The target is the small ribosomal subunit protein bS6 from Desulfobacterales.

Target sequence: MRRYETMVIVESDLPSEKRDPLFERMEETISQHGGMLIARDDWGTRKLAYEIKKKSRGYYLRLDYCGNGGLVSELERFCRIDDRVLKYMTVLLEKDADMAAIKAEMAKAEAAEASSAAEDADAAEATPAQEDAEKPETAEEE

Starting nanobody, numbered sequentially along the chain: QVQLQESGGGLVQPGGSLRLSCAASGTVSDLNSMGWYRQAPGKERELVASIYSDFGDNYAESVEGRFTISRDNVKNTLYLQMNSLKPEDTAMYYCRDFRTDSWGQGTQVTVSS

This is the structural model for those sequences.
Amino acid sequence: MRRYETMVIVESDLPSEKRDPLFERMEETISQHGGMLIARDDWGTRKLAYEIKKKSRGYYLRLDYCGNGGLVSELERFCRIDDRVLKYMTVLLEKDADMAAIKAEMAKAEAAEASSAAEDADAAEATPAQEDAEKPETAEEE
Amino acid sequence: QVQLQESGGGLVQPGGSLRLSCAASGTVSDLNSMGWYRQAPGKERELVASIYSDFGDNYAESVEGRFTISRDNVKNTLYLQMNSLKPEDTAMYYCRDFRTDSWGQGTQVTVSS
């Protein structure tokens, strides 16, 4: 499989009820064509370097995924025909993506996030006790 | 595998300036797909600026005109110049390489009179 990055800019004045289904169809296109989404990064509304369809701002979405040229062609066809899409571009990141390594990194990131959430809960529970312990009760020799 | 290290944070008065640095090392980073995030306590992490080679520099509305992202490919370093700082800019600032999904440890920026 190859790894791709597709950046999509859509009209920024779309309400989320219209924007979210548009992005969901893009993600669905990836999965239905045998691809795997690695990351979706919503960059939000940004100023364009130049006007596109008389718009000066756009909503940026970064899709990082694995697939083949057929998938990319279909995703870009969808972006090309939808009037809400202002601009899109795909970059080939890796010609021979290591799917096992990518899946392992994604699993590690999820485990680290879960562990961090548990530590935040423990830290919140312990923080009042440590703040009380900051009072110079012991061994402050300065 | 990219290692990122931020520096340049600190305490500054409203209207002041800071320049953040993000040194990239390890596996070659593509400095053409990187960004700066910030996270205030109790808030979600926010992308404030990014470089993407074919789309250029971009900025969140809240920092547009005040912040400038740049890079030095010789030093493998990403910069964020922050001018006209406001109390609402107070946050931990992180640099990120999008393609390796690598994050730095963060540098604290505090804007207070």

Every structure and binding outcome described here is computed rather than measured.

The first design combines Y52E and R99E, and it comes out far behind the starting nanobody in the prediction. Originally, Tyr52 in the binder's CDR2 loop hydrogen-bonds to target Glu5 and lies against Met7 and Trp43. Arg99 in CDR3 forms a salt bridge with the same Glu5. The variant cannot be placed reliably, plausibly because two new negative charges face that glutamate, though their effects cannot be separated.

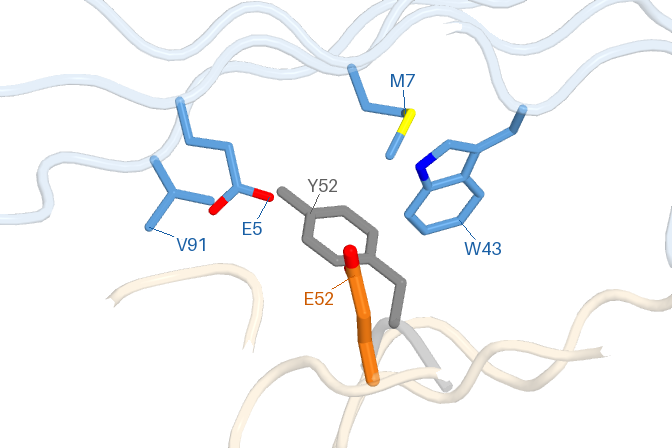
Y52E overlaid on the earlier pose, with the old side chain gray, the new one orange, and target Glu5, Met7, Trp43 and Val91 blue. Throughout, dashed lines are the polar contacts of just the one model drawn; the text follows the consensus of the predictions, so the two can differ.

R99Y alone also falls far behind the start. Besides its salt bridge, binder Arg99 touches target Leu93 and makes a backbone hydrogen bond with Arg3. With tyrosine, no dependable binding arrangement emerges. Either the lost charge or the rigid ring could be responsible.

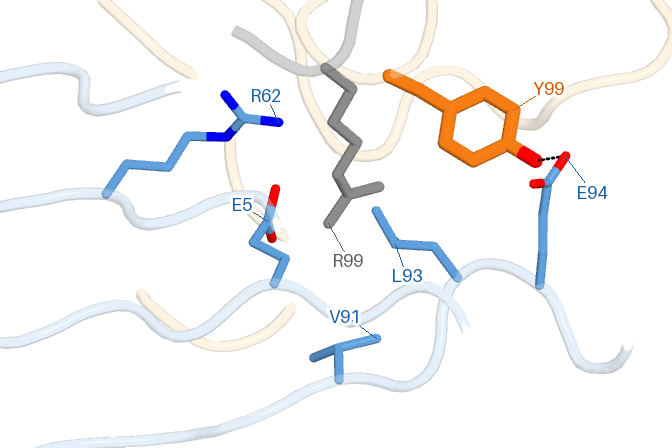
R99Y beside target Glu5, Arg62, Val91, Leu93 and Glu94.

With G56L, the prediction again puts the design far behind the start. Binder Gly56 has no consistent target contact, and the variant's placement is uncertain, so contacts do not explain the loss. In this sequence, CDR2 may need glycine's small size or flexibility.

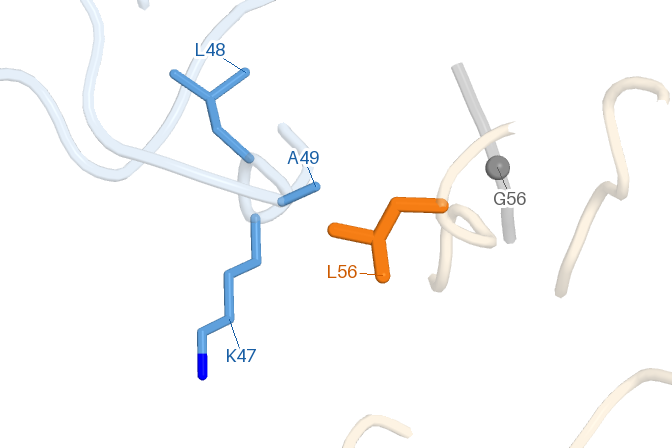
G56L overlaid on the earlier pose, near target Lys47, Leu48 and Ala49.

Pairing Y52F with Y59E brings the design out ahead in the prediction, making it the best design so far. Binder Phe52 gives up the hydrogen bond to target Glu5 but still touches Glu5, Met7 and Trp43, and now reaches Met89 and Val91. A ring without a hydroxyl plausibly suits this largely nonpolar patch. Binder position 59 only grazes the target before and after. As the nanobody shifts, its Phe98 gains contact with target Asp41 and its Glu64 leaves target Lys47. Both substitutions carry forward, and neither can be credited alone.

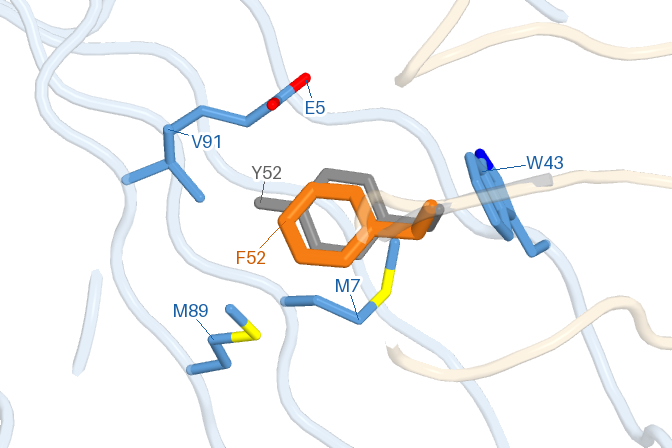
Y52F with the old binder overlaid on the new pose, among target Glu5, Met7, Trp43, Met89 and Val91.

Adding S33Y and S53H leaves the design far behind the best design so far. Binder Ser33, in CDR1, hydrogen-bonds to target Glu5, while binder Ser53 rests against target Met89. The variant has no reliable placement, suggesting that at least one ring is too bulky for its site.

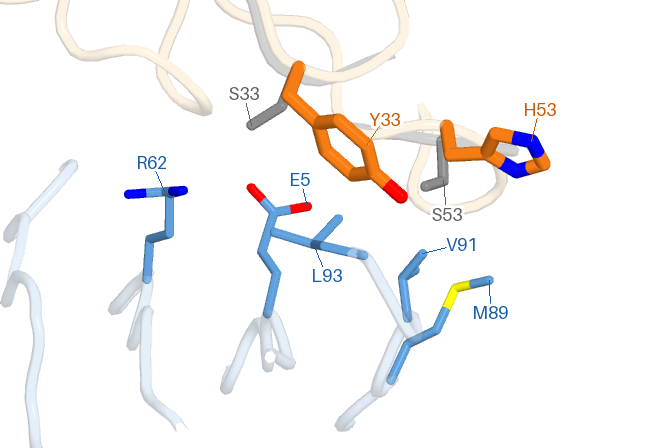
S33Y and S53H overlaid on the earlier pose, near target Glu5, Arg62, Met89, Val91 and Leu93.

S33T comes out about level in the prediction. Binder Thr33 keeps the hydrogen bond to target Glu5 and, with its extra methyl group, fits against Glu5 and Trp43. Meanwhile, binder Arg99 loses its salt bridge to Glu5. Gain and loss may cancel, and the best design so far is unchanged.

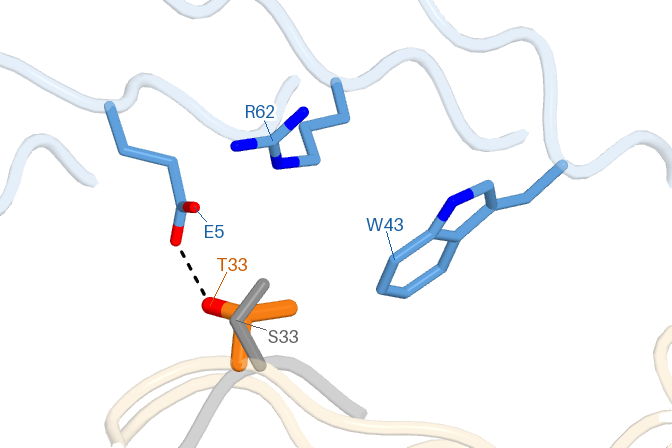
S33T beside target Glu5, Trp43 and Arg62.

The next design combines S33T, G56L and E59Y, and it comes out ahead, so all three are kept. Binder Thr33 again hydrogen-bonds to target Glu5 and touches Trp43. Binder Leu56 nestles against target Leu48, Tyr50, Ile52 and Lys87 and makes a backbone hydrogen bond with Tyr60. The restored Tyr59 pairs backbone to backbone with target Lys47. In the shifted pose, binder Asn58 gains contact with target Trp43 and a hydrogen bond to Arg46, and binder Glu64 returns to Lys47, although Arg99 loses its bridge to Glu5.

Covering nonpolar surface with leucine is a plausible benefit, but recall that G56L alone fell far behind. The present design differs from that one only by Phe52 and Thr33, so the value of Leu56 appears to depend on its surroundings.

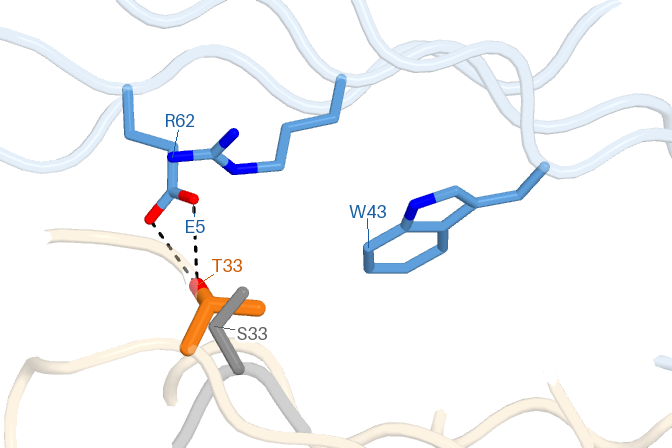
S33T in the combined design, with target Glu5, Trp43 and Arg62.

F52A comes out behind this new best design so far. Binder Phe52 contacts target Glu5, Met7, Met89 and Val91, whereas alanine maintains no contact at all. Its short side chain probably leaves the patch uncovered.

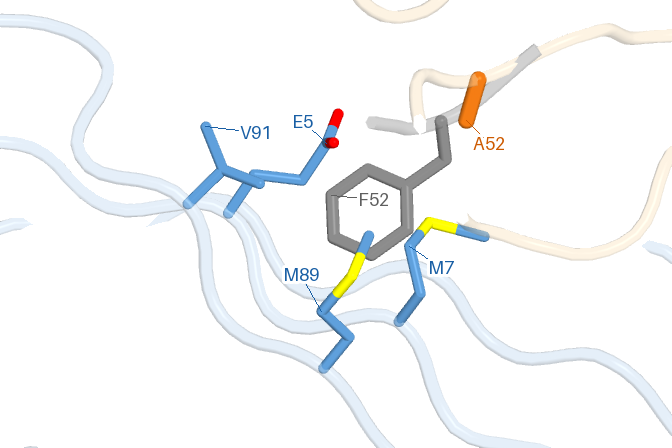
F52A facing target Glu5, Met7, Met89 and Val91.

The prediction places T33H far behind. Binder Thr33 offers a hydrogen bond to target Glu5 while fitting beside Trp43, and the histidine variant finds no convincing pose. Since serine and threonine both work here, the site seems to prefer a small side chain with a hydroxyl.

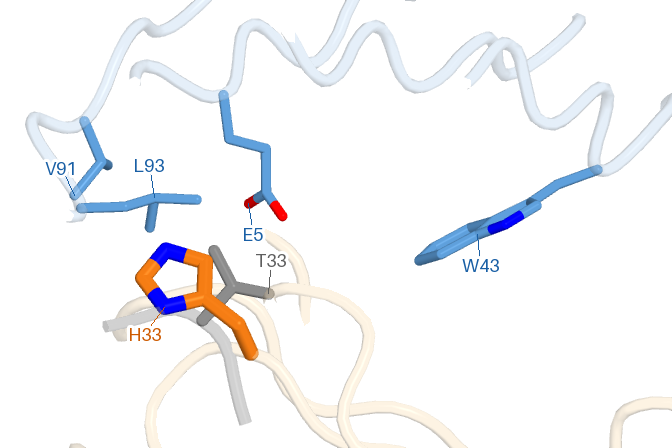
T33H near target Glu5, Trp43, Val91 and Leu93.

F52I also lands far behind. Binder Ile52 touches target Met7 and Trp43 but loses the ring's contacts with Glu5, Met89 and Val91. The nanobody moves, and its Arg99 comes away from target Leu93. Isoleucine is hydrophobic too, so its branched shape may be the problem.

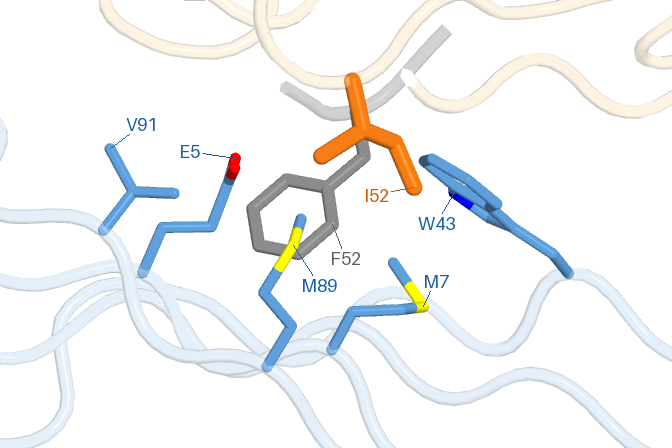
F52I among target Glu5, Met7, Trp43, Met89 and Val91.

With S53R, the design trails far behind in the prediction. Binder Ser53 only brushes target Met89 and Val91, while arginine presses against Val91 and forms a salt bridge with Glu5. Binder Leu56 also gains target Met89. These added contacts do not explain the loss, though the accompanying shift in pose may mean that the long side chain is hard to accommodate.

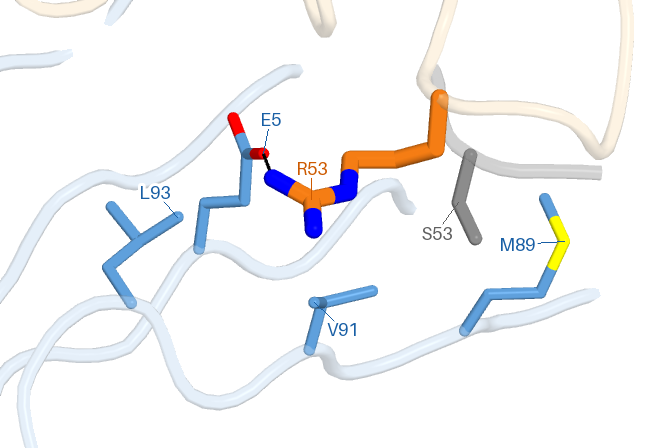
S53R beside target Glu5, Met89, Val91 and Leu93.

R96I comes out far behind as well. Binder Arg96, in CDR3, forms a salt bridge with target Asp41 that isoleucine cannot make. The variant has no trustworthy placement, which suggests that this charge pair helps anchor the nanobody.

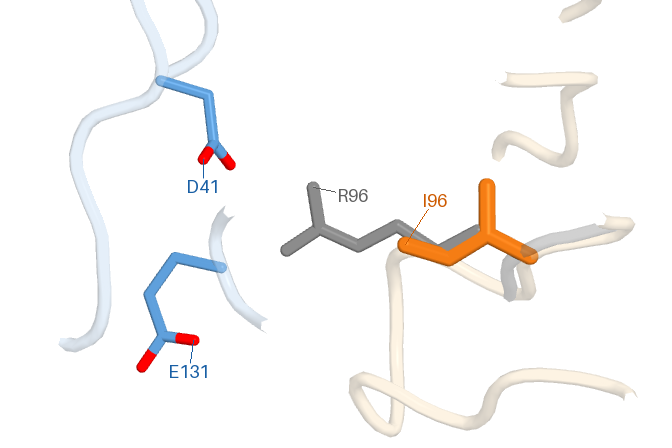
R96I overlaid on the earlier pose, with target Asp41 and Glu131.

Together, F52G and D57N put the design far behind. Glycine removes the binder ring that covers target Met7, Met89 and Val91, while binder Asp57 only skims target Lys47, Ala49 and Tyr60. The variant's pose is unresolved. Losing the ring fits the other results at position 52, but D57N may contribute.

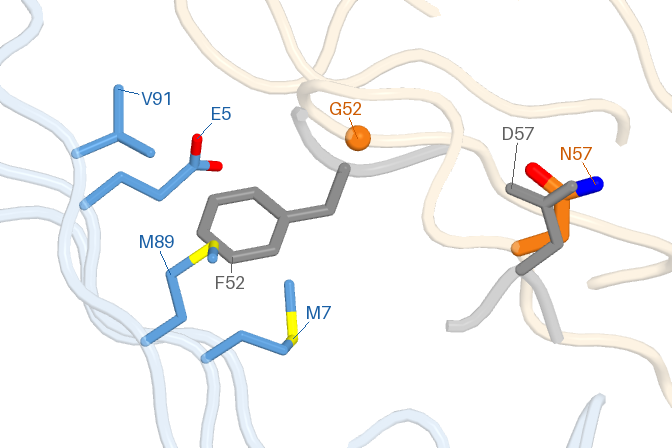
F52G and D57N overlaid on the earlier pose, with target Glu5, Met7, Met89 and Val91.

For F52M, the predicted result is again far behind. Binder Met52 touches the same target residues as phenylalanine, namely Glu5, Met7, Met89 and Val91, and binder Leu56 even gains Met89. The contacts therefore offer no explanation. A flat, rigid ring may fill this site better than a flexible chain.

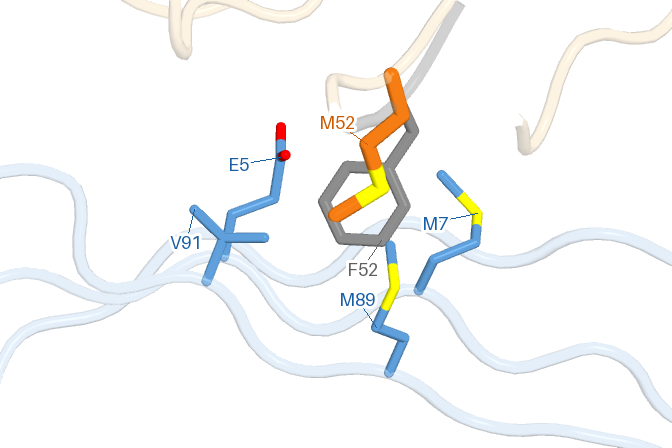
F52M facing target Glu5, Met7, Met89 and Val91.

F55P drops far behind the best design so far. Binder Phe55 sits among target Met7, Ile9, Tyr60, Lys87, Tyr88 and Met89. Proline removes that broad aromatic surface and constrains the CDR2 backbone, and either change could explain why the variant cannot be positioned reliably.

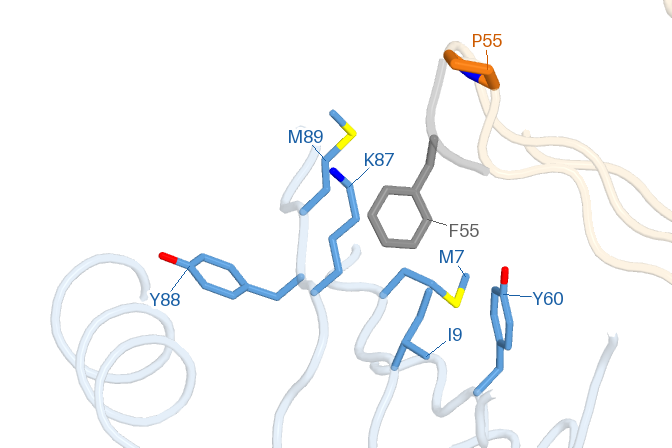
F55P overlaid on the earlier pose, among target Met7, Ile9, Tyr60, Lys87, Tyr88 and Met89.

N58S comes out ahead in the prediction and is carried forward. Binder Ser58 keeps asparagine's contacts with target Trp43, Arg46 and Tyr60 but loses the hydrogen bond to Arg46. The contacts alone do not account for the gain. The pose shifts, so the smaller side chain may let the loop settle more comfortably.

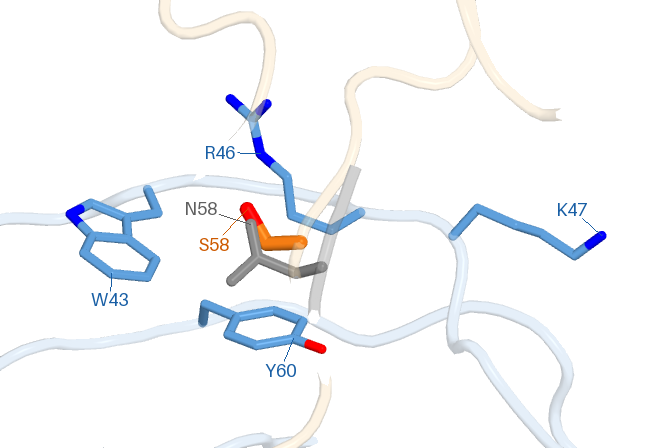
N58S beside target Trp43, Arg46, Lys47 and Tyr60.

Combining S53A and D57A sends the design far behind the best design so far. Binder Ser53 lightly touches target Met89 and Val91, and binder Asp57 grazes target Lys47 and Tyr60. Neither alanine holds a contact. The nanobody also moves, and its Phe55 loses target Met7, Ile9 and Tyr60. One or both polar residues may therefore shape the loop that presents Phe55.

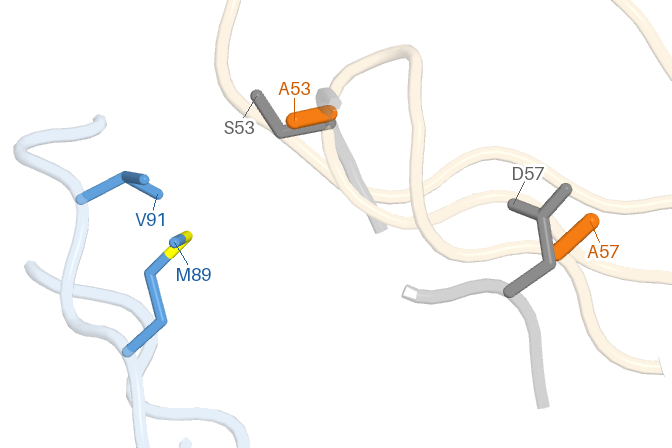
S53A and D57A with target Met89 and Val91.

The best design overall carries S33T, Y52F, G56L and N58S, with position 59 back at its original tyrosine. It comes out far ahead of the start in the prediction, and its interface is modelled with confidence.

Final sequence: QVQLQESGGGLVQPGGSLRLSCAASGTVSDLNTMGWYRQAPGKERELVASIFSDFLDSYAESVEGRFTISRDNVKNTLYLQMNSLKPEDTAMYYCRDFRTDSWGQGTQVTVSS

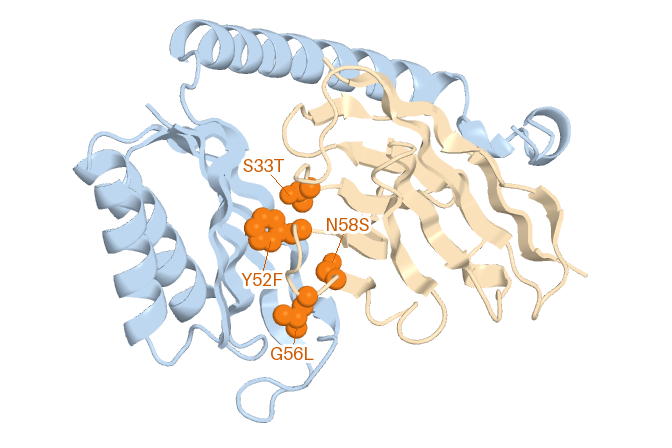
The final complex, with the target pale blue, the binder pale orange, and side chains that differ from the start as orange spheres.

Against this target, the predictions favor a binder that covers the nonpolar surface of the strands with CDR2. Binder position 52 wants phenylalanine over target Met7, Met89 and Val91, and Phe55 extends that cover toward target Ile9, Tyr60 and Tyr88. Leu56 reaches target Leu48, Tyr50 and Lys87, but is favored only in designs that also carry Phe52 and Thr33. Small hydroxyl side chains suit binder position 33, facing target Glu5, and position 58, beside target Trp43 and Arg46. Binder Leu47, Ser50 and Phe98 also gather around Trp43.

Around this core, the favored model pairs opposite charges: binder Arg96 with target Asp41, binder Arg99 with target Glu94, and binder Glu61 with target Arg57. The predictions argue against giving up either arginine, removing the rings at 52 or 55, placing bulky residues at 33 or 53, or trimming Ser53 and Asp57 together to alanine.